Designing a minibinder for the ATP-binding domain of CG8611

The chemical problem at this site is to cover a surface rich in leucine, valine and isoleucine while accommodating the charged side chains and exposed backbone around it. The target is the helicase ATP-binding domain of CG8611, a probable ATP-dependent RNA helicase from Drosophila melanogaster, and the binder is an 88-residue helical protein.

Target sequence: IPEVLQGKDVLVRSQTGSGKTLAYALPLVELLQKQQPRIQRKDGVLALVIVPTRELVMQTYELIQKLVKPYTWIVPGSLLGGESRKSEKARLRKGINILIGTPGRLVDHLLHTASFKLTKLQFLILDEADRLLELGYERDVKQLVEAIDKQRAECEDKELPQLQRMLLSATLTSQVQQLAGLTLKNPLYI

Starting binder: GEEEEEEDDYLDTLAEVYIIFASWLGVDVSLSDPAVLKQWRKLRRKLREYENGEASLEEVAEAMREFADAVEESAERRRRRRRRRRSN

The two are predicted to dock like this:
């Protein structure tokens, strides 16, 4: 069973529309805090959580902030747009290990912030994928995934950890399944 | 009824997600281990209490850590049994 699960991305269907953050946030934080050697702020983004709205960015960030409180070496951060672009760039350069943002804001930093690197990314989570599509973010999500793959392929470090991807959606429309086919590799459905 | 079944599906999803994440990091997970199952039941109870407003997020996080610890301890015990068989 663990052998079958290795190397697979995941598509999760949720039957409730709210409160799904704990389904991935609890295991994510626990797995990151157990890594040896300890992750460091300068490792940059190890987990990226993509959500459809600024409100959900705030809600997700606040929850993760509480969950990582005992683990002072793990730095969460969010990109909301109410902060100056200069201040966001400074935080990204200093290091954020768990980053939450909307697709458009993330793409903006990919294009214009040289210090924003996703080379060491271990977990990519797309939350509320049906809403991401309703709000027109399909292109931005594809661009993010392509940039991540490109940065990791260009990295000279052959010991990069494997990138695991998860997509969560309340509905599994044909459009959500198409997005999953473009973003996930050999997905396991839950 | 239907609301109770939906809540149980969510909790089962959480366990599956953790098992998948743990497998990605190379942790050998066994839910048949009684110690792991005990901590899984505790975690499920705390999540239900949390959703009902009867438990804090900190209590849920502690239950999650205890479940994860049990999973790792189970994996270590299985590795030790394999080494002893090879030594004999």
């Amino acid at each position: 069973i663990p052998e079958v699960l290795q190397g697979k991305d995941v598509l999760v269907r949720s039957q409730t529309g709210s409160g799904k953050t704990l389904a991935y946030a609890l295991p994510l934080v626990e797995l990151l805090q157990k890594q040896q050697p300890r992750i460091q702020r300068k490792d940059g983004v190890l987990a990226l959580v993509i959500v459809p709205t600024r409100e959900l960015v705030m809600q997700t960030y606040e929850l993760i902030q509480k969950l990582v409180k005992p683990y002072t070496w793990i730095v969460p951060g969010s990109l909301l747009g109410g902060e100056s672009r200069k201040s966001e760039k400074a935080r990204l350069r200093k290091g954020i290990n768990i980053l939450i943002g909307t697709p458009g804001r993330l793409v903006d930093h990919l294009l214009h912030t040289a210090s924003f690197k996703l080379t060491k990314l271990q977990f990519l989570i797309l939350d509320e994928a049906d809403r991401l599509l309703e709000l027109g973010y399909e292109r931005d999500v594809k661009q993010l995934v392509e940039a991540i793959d490109k940065q990791r392929a260009e990295c000279e470090d052959k010991e990069l950890p494997q990138l695991q991807r998860m997509l969560l959606s309340a509905t599994l429309t044909s459009q959500v399944q198409q997005l999953a086919g473009l973003t996930l590799k050999n997905p396991l459905y839950i | 009824g239907e609301e109770e079944e939906e809540e149980d599906d969510y909790l089962d999803t959480l366990a599956e997600v953790y098992i998948i994440f743990a497998s990605w990091l190379g942790v050998d997970v066994s839910l048949s281990d009684p110690a792991v199952l005990k901590q899984w039941r505790k975690l499920r109870r705390k999540l239900r209490e949390y959703e009902n407003g009867e438990a804090s997020l900190e209590e849920v996080a502690e239950a999650m850590r205890e479940f994860a610890d049990a999973v790792e301890e189970s994996a270590e015990r299985r590795r030790r049994r394999r080494r002893r068989r090879r030594s004999n």

Structures and outcomes alike are computed, not measured, with each effect drawn from a comparison of modelled interfaces. Every design adds binder mutations to the reference, the best design so far, so effects belong to the set as a whole.

1. Y10F, I20E and R65N likely make a far poorer binder than the starting reference. In that reference, binder Tyr10 hydrogen-bonds to the backbone of target Gly19, Arg65 rests on target Glu30, and Ile20 sits among target Leu5, Val10, Leu188 and Ile190. The variant has no reliable modelled placement. Putting a carboxylate into that nonpolar cluster is a plausible cause.

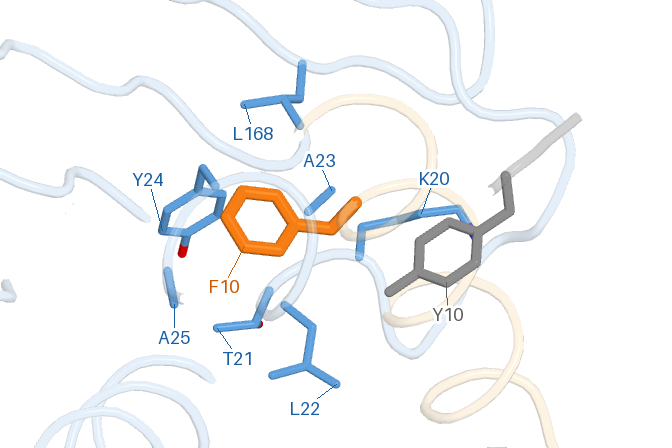
Y10F near target Lys20 and Ala23, with the variant overlaid on the earlier pose, the old side chain gray, the new one orange and target residues blue. These views use one predicted model apiece and draw its polar contacts as dashes; a bond that most other predictions lack is treated as absent in the text.

2. Carrying Y10F, V17K and Y18D, this design is predicted to underperform the reference. The binder shifts, and its positions 10 and 18 lose their hold, including Tyr18's packing on target Pro27 and Leu31. Where binder Val17 met target Met166, the new lysine approaches target Lys20, which probably repels it.

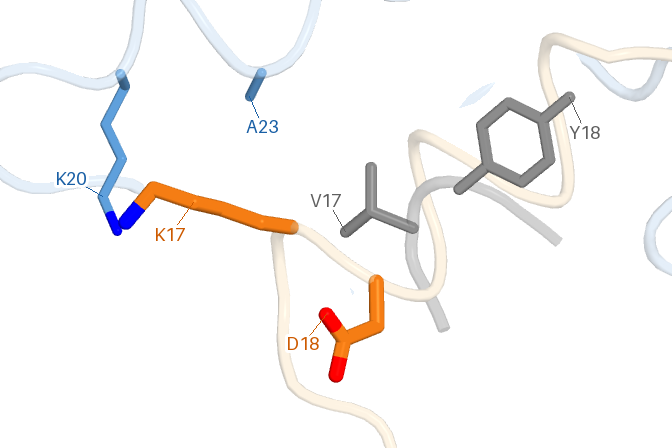
V17K and Y18D near target Lys20 and Ala23, with the old binder overlaid on the new pose.

3. With F21R, A22S, L25F and V60E, predicted binding drops sharply. No dependable pose emerges. Binder Phe21 had lain against target Pro27, Leu28, Leu31, Phe123 and Met166, and Val60 against target Leu26, so two charges replace nonpolar contacts, probably at a high cost in desolvation.

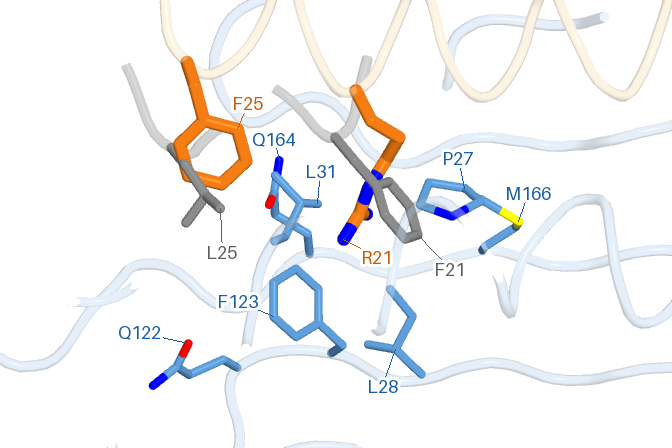
F21R and L25F near target Pro27, Leu31 and Phe123.

4. E6M, T13W, L25F and L57Y bring a probable severe impairment. The pose moves, and binder Trp13 gains contacts around target Gly19 and Ala23. However, Met6 lets go of target Gln15, and Tyr57 only grazes target Lys66, where leucine had nestled among target Leu22, Leu63, Lys66 and Leu67. The aromatic ring may fit that patch poorly.

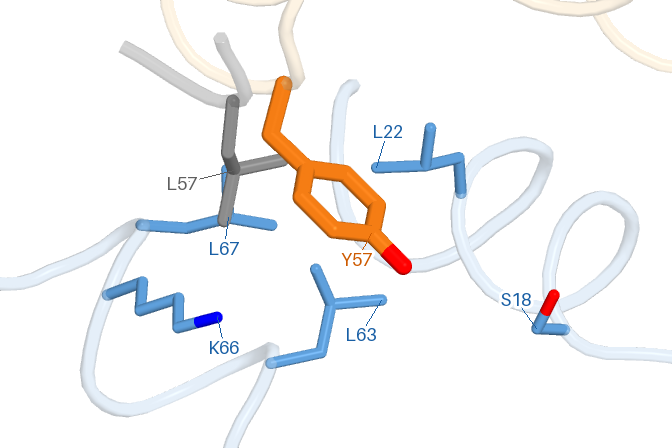
L57Y near target Leu22, Leu63, Lys66 and Leu67.

5. S23W, V60Y and A68F likely give a much poorer binder. Each ring finds a partner: binder Trp23 adds target Pro2, Tyr60 trades target Leu26 for Leu22, and Phe68 reaches target Pro27. Meanwhile, binder Ile20 leaves target Leu5 and Trp24 loses its packing on target Lys8, suggesting that the bulk disturbs the existing fit.

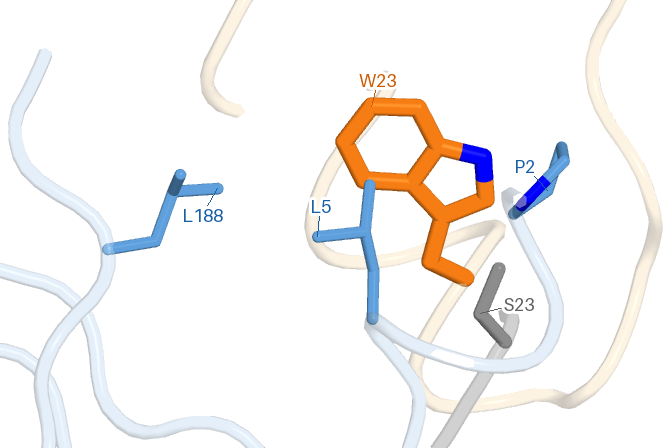
S23W near target Pro2, Leu5 and Leu188.

6. The design with T13I, F21Y and A61Q is predicted to outperform the reference. Binder Gln61 packs against target Leu67 and hydrogen-bonds to its backbone, beyond alanine's effective reach. The pose shifts, bringing binder Val17 onto target Ala23 and Pro27, while Ile13 just brushes target Gly19. Binder Tyr21 leaves target Leu28, Phe123 and Met166 and lies along Pro27, Glu30 and Leu31, a more polar setting that may suit its hydroxyl. This becomes the reference.

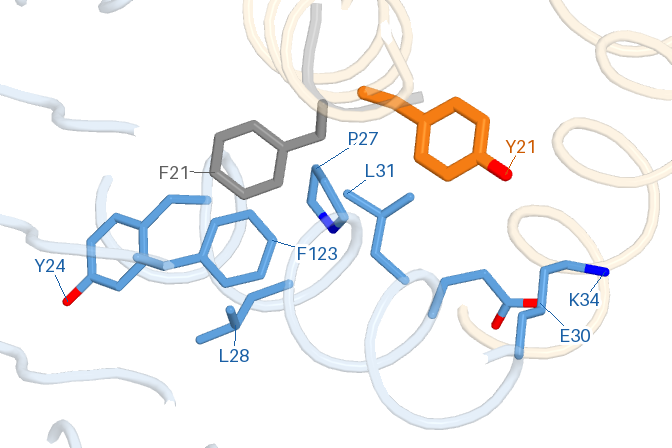
F21Y near target Pro27, Glu30 and Leu31.

7. Under V17L, D28A and M64N, expected binding goes down. Binder Leu17 keeps valine's partners, and Ala28 touches target Glu3. Binder Asn64 adds a backbone hydrogen bond to target Leu26, but may cover that leucine less well than methionine does. Binder Tyr21 and Trp24 also slip off target Leu31 and Pro27, respectively.

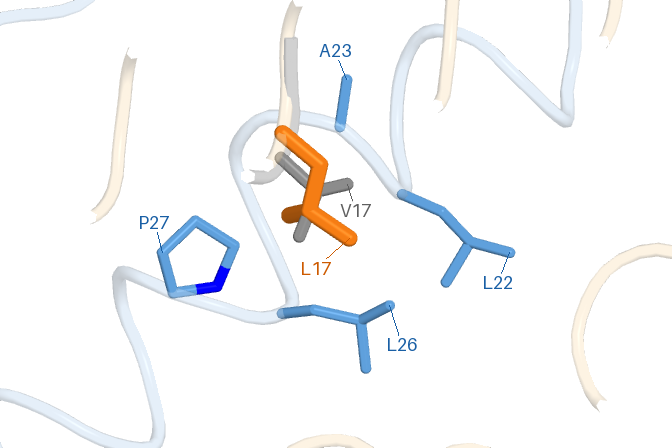
V17L near target Ala23, Leu26 and Pro27.

8. E16Q, S23A and E72D bring a probable improvement. Binder Gln16, now uncharged, adds target Ala23 to its contact with Val12, and Asp72 preserves the salt bridge to target Lys34. Binder Ala23 gives up serine's contacts with target Leu5 and Gly7 but uses its backbone to bond to target Lys8 and Gln164. A small, helix-favoring residue plausibly suits this close approach. All three mutations pass into the reference.

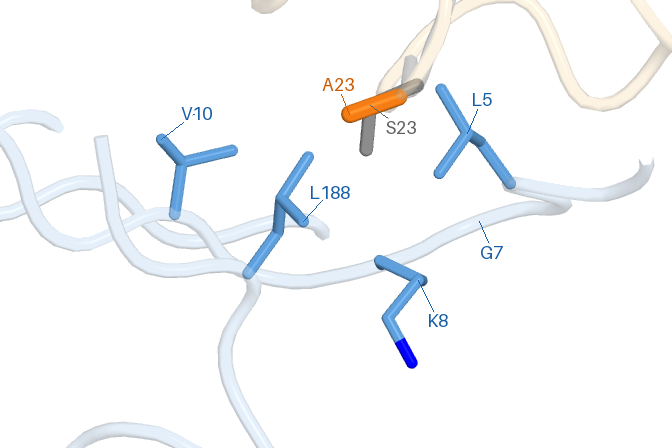
S23A near target Leu5, Gly7 and Lys8.

9. A22L, R65K and A68L likely yield a far poorer binder. Binder Leu22 still only skims target Leu5. Binder Lys65 loses arginine's packing on target Glu30 and hydrogen bond to Tyr71, while Leu68 spreads across target Glu30 and Lys34. A larger hydrophobic group may crowd these charged residues.

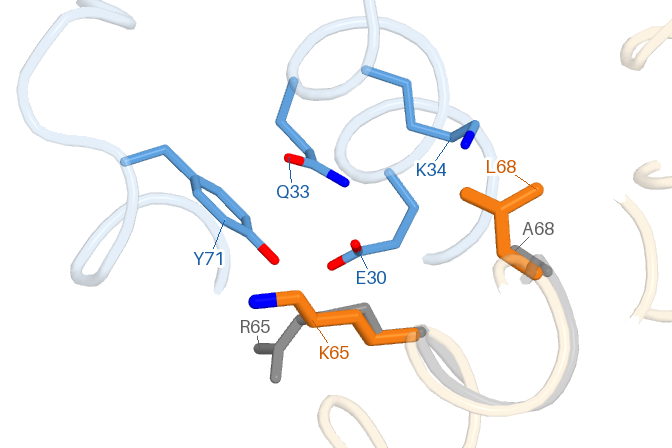
R65K and A68L near target Glu30, Lys34 and Tyr71.

10. Bearing D9E, I19N and R65M, the binder is predicted to fall short of the reference. Position 9 had little contact to lose. Binder Asn19 keeps target Ile190 but not Leu188, and Met65 still rests on target Glu30 but cannot reproduce the bond to Tyr71. Either substitution could be a poorer chemical match.

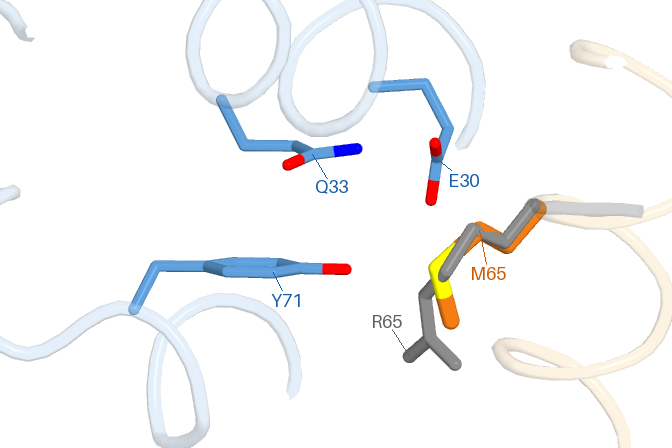
R65M near target Glu30 and Tyr71.

11. With G26A, L31T and D72N, predicted binding falls steeply. Binder Asn72 forfeits the salt bridge to target Lys34, and position 31 stays clear of the target. Binder Ala26 meets target Gln6, but the nearby backbone bonds to target Lys8 and Gln164 disappear. The lost charge may matter, as may a loop conformation that needs glycine.

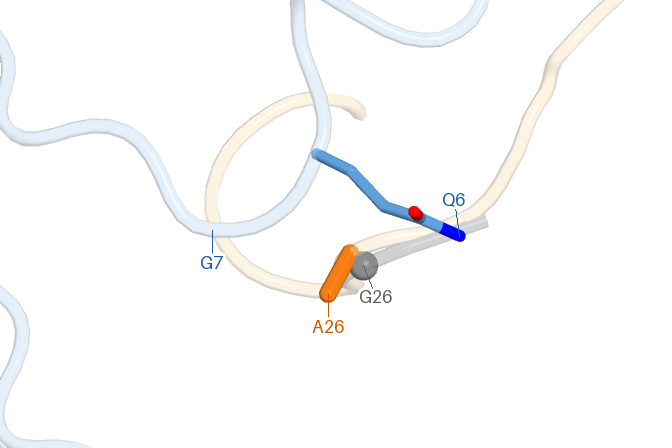
G26A near target Gln6 and Gly7.

12. V29I, M64F and R65K are a probable wash, so the reference stays. Binder Ile29 scarcely reaches the target. Binder Phe64 adds target Pro27, though Val60 loses target Leu26, and Lys65 exchanges the bond to target Tyr71 for a salt bridge with Glu30. Lysine is tolerated here, which hints that the leucines were the larger problem in design 9.

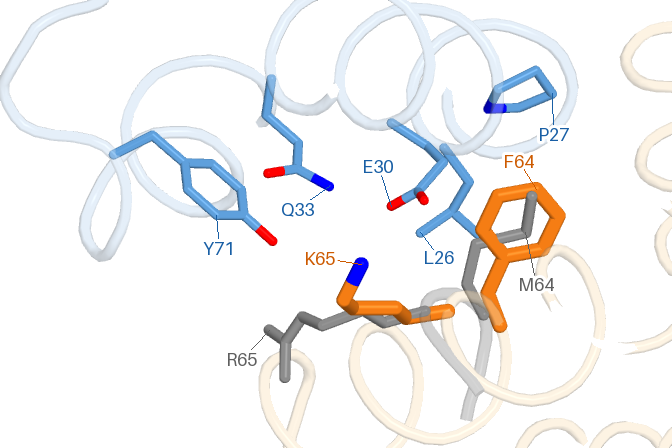
M64F and R65K near target Leu26, Pro27, Glu30 and Tyr71.

13. I19A, L31I and A68P likely make a much poorer binder. Binder Ala19 loses target Leu188, position 31 remains out of contact, and Pro68 gives up alanine's packing on target Glu30. Proline lacks the amide hydrogen a helix needs, so it may distort the binder's third helix.

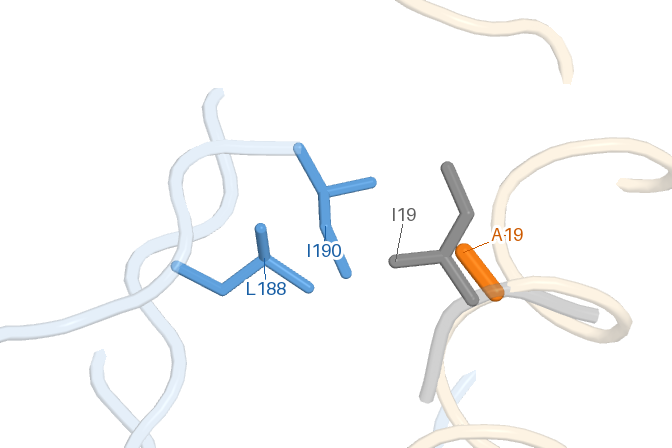
I19A near target Leu188 and Ile190.

14. This design carries I13W, W24S and L47Y, and is expected to underperform the reference. Binder Trp13 moves from target Lys20 to Ala23, and Tyr47 gains a backbone hydrogen bond to target Gly19. Binder Trp24 had filled a pocket of target Leu28, Leu31, Phe123, Ile125, Gln164 and Met166. Serine retains Leu31, Phe123 and a bond to Gln164, but the space it vacates probably outweighs the gains.

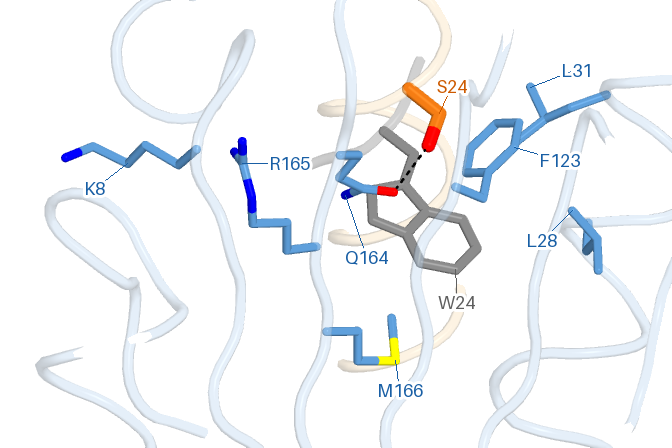
W24S near target Leu28, Leu31, Phe123 and Met166.

15. With I19L, L25K, W40F and Y50F, predicted binding goes up. Binder Leu19 keeps only target Ile190, Lys25 still lies on target Leu31, Phe50 stays on target Leu22, and Phe40 is off the interface. The contacts do not explain the gain. They do suggest that target Leu188 and the backbone bond from binder Trp24 to target Gln164, both lost here, are dispensable. This becomes the reference.

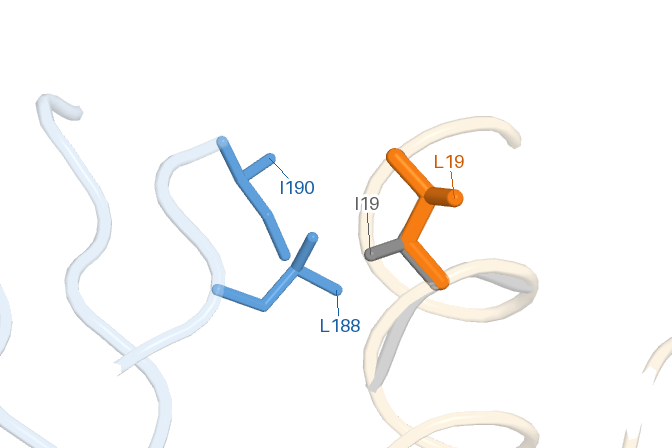
I19L near target Leu188 and Ile190.

16. V17A, L19Q, R80A and R86G bring a probable impairment. Neither binder arginine had a lasting target contact, and Gln19 still meets target Ile190, though with a more polar group. Binder Ala17 keeps target Ala23 but no longer reaches Leu26 or Pro27, probably leaving a gap.

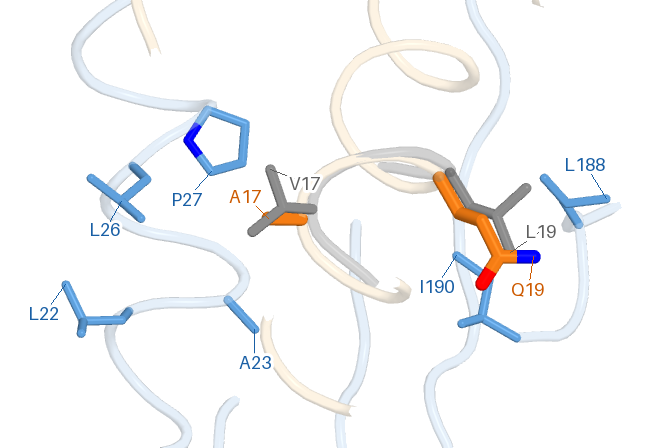
V17A and L19Q near target Leu26, Pro27 and Ile190.

17. A23Q, Q61A, R65Y and D69Q likely give a poorer binder. Binder Gln23 bonds to target Lys8 through its side chain instead of its backbone. Binder Ala61 and Tyr65 lose the hydrogen bonds to target Leu67 and Tyr71, and Gln69 reduces a salt bridge with target Lys34 to a neutral hydrogen bond. These polar losses may add up.

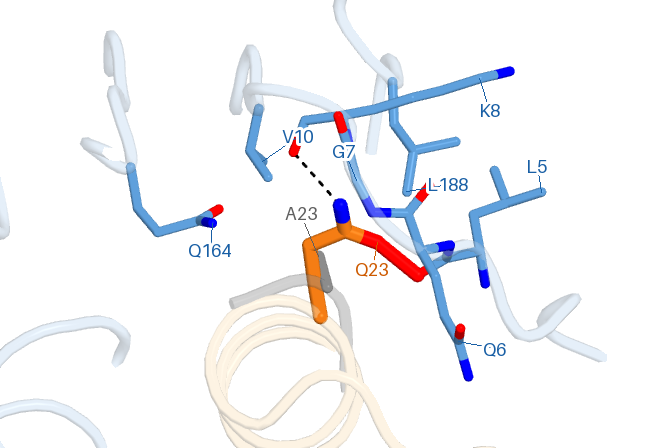
A23Q near target Gly7, Lys8 and Val10.

The best overall is design 15, which has a confidently modelled interface and is predicted to bind far better than the start. It carries T13I, E16Q, I19L, F21Y, S23A, L25K, W40F, Y50F, A61Q and E72D.

Final binder: GEEEEEEDDYLDILAQVYLIYAAWKGVDVSLSDPAVLKQFRKLRRKLREFENGEASLEEVQEAMREFADAVDESAERRRRRRRRRRSN

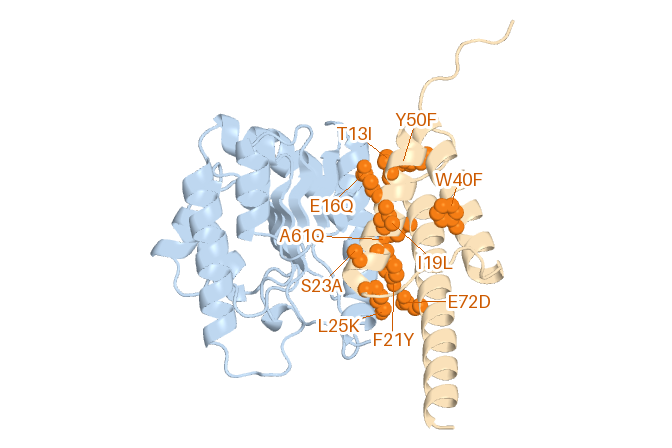
The final complex, with the target pale blue, the binder pale orange and side chains that differ from the start as orange spheres.

The predictions favor a closely fitted nonpolar center, with the caution that no mutation is tested alone. On the binder's first helix, that means a large aromatic, Trp24, in the pocket around target Phe123 and Met166, with Val17, Ile20 and Tyr21 around target Pro27, and an aliphatic residue at 19 against target Ile190. On the third helix, binder Leu57 covers target Leu63 and Leu67, while Val60 and Met64 cover target Leu26. Phenylalanine also appears acceptable at 64.

Around that center, the models favor binder Gln61 bonding to the backbone of target Leu67, a basic residue at 65 beside target Glu30, and acids at 69 and 72 facing target Lys34. They favor keeping binder positions 23, 26 and 68 small. The changes to avoid are those that recur or stand out in designs predicted to bind worse: charges at binder positions 17, 20, 21 or 60, shrinking Val17 or Trp24, bulky rings at 23, 57, 60 or 68, and proline within the third helix.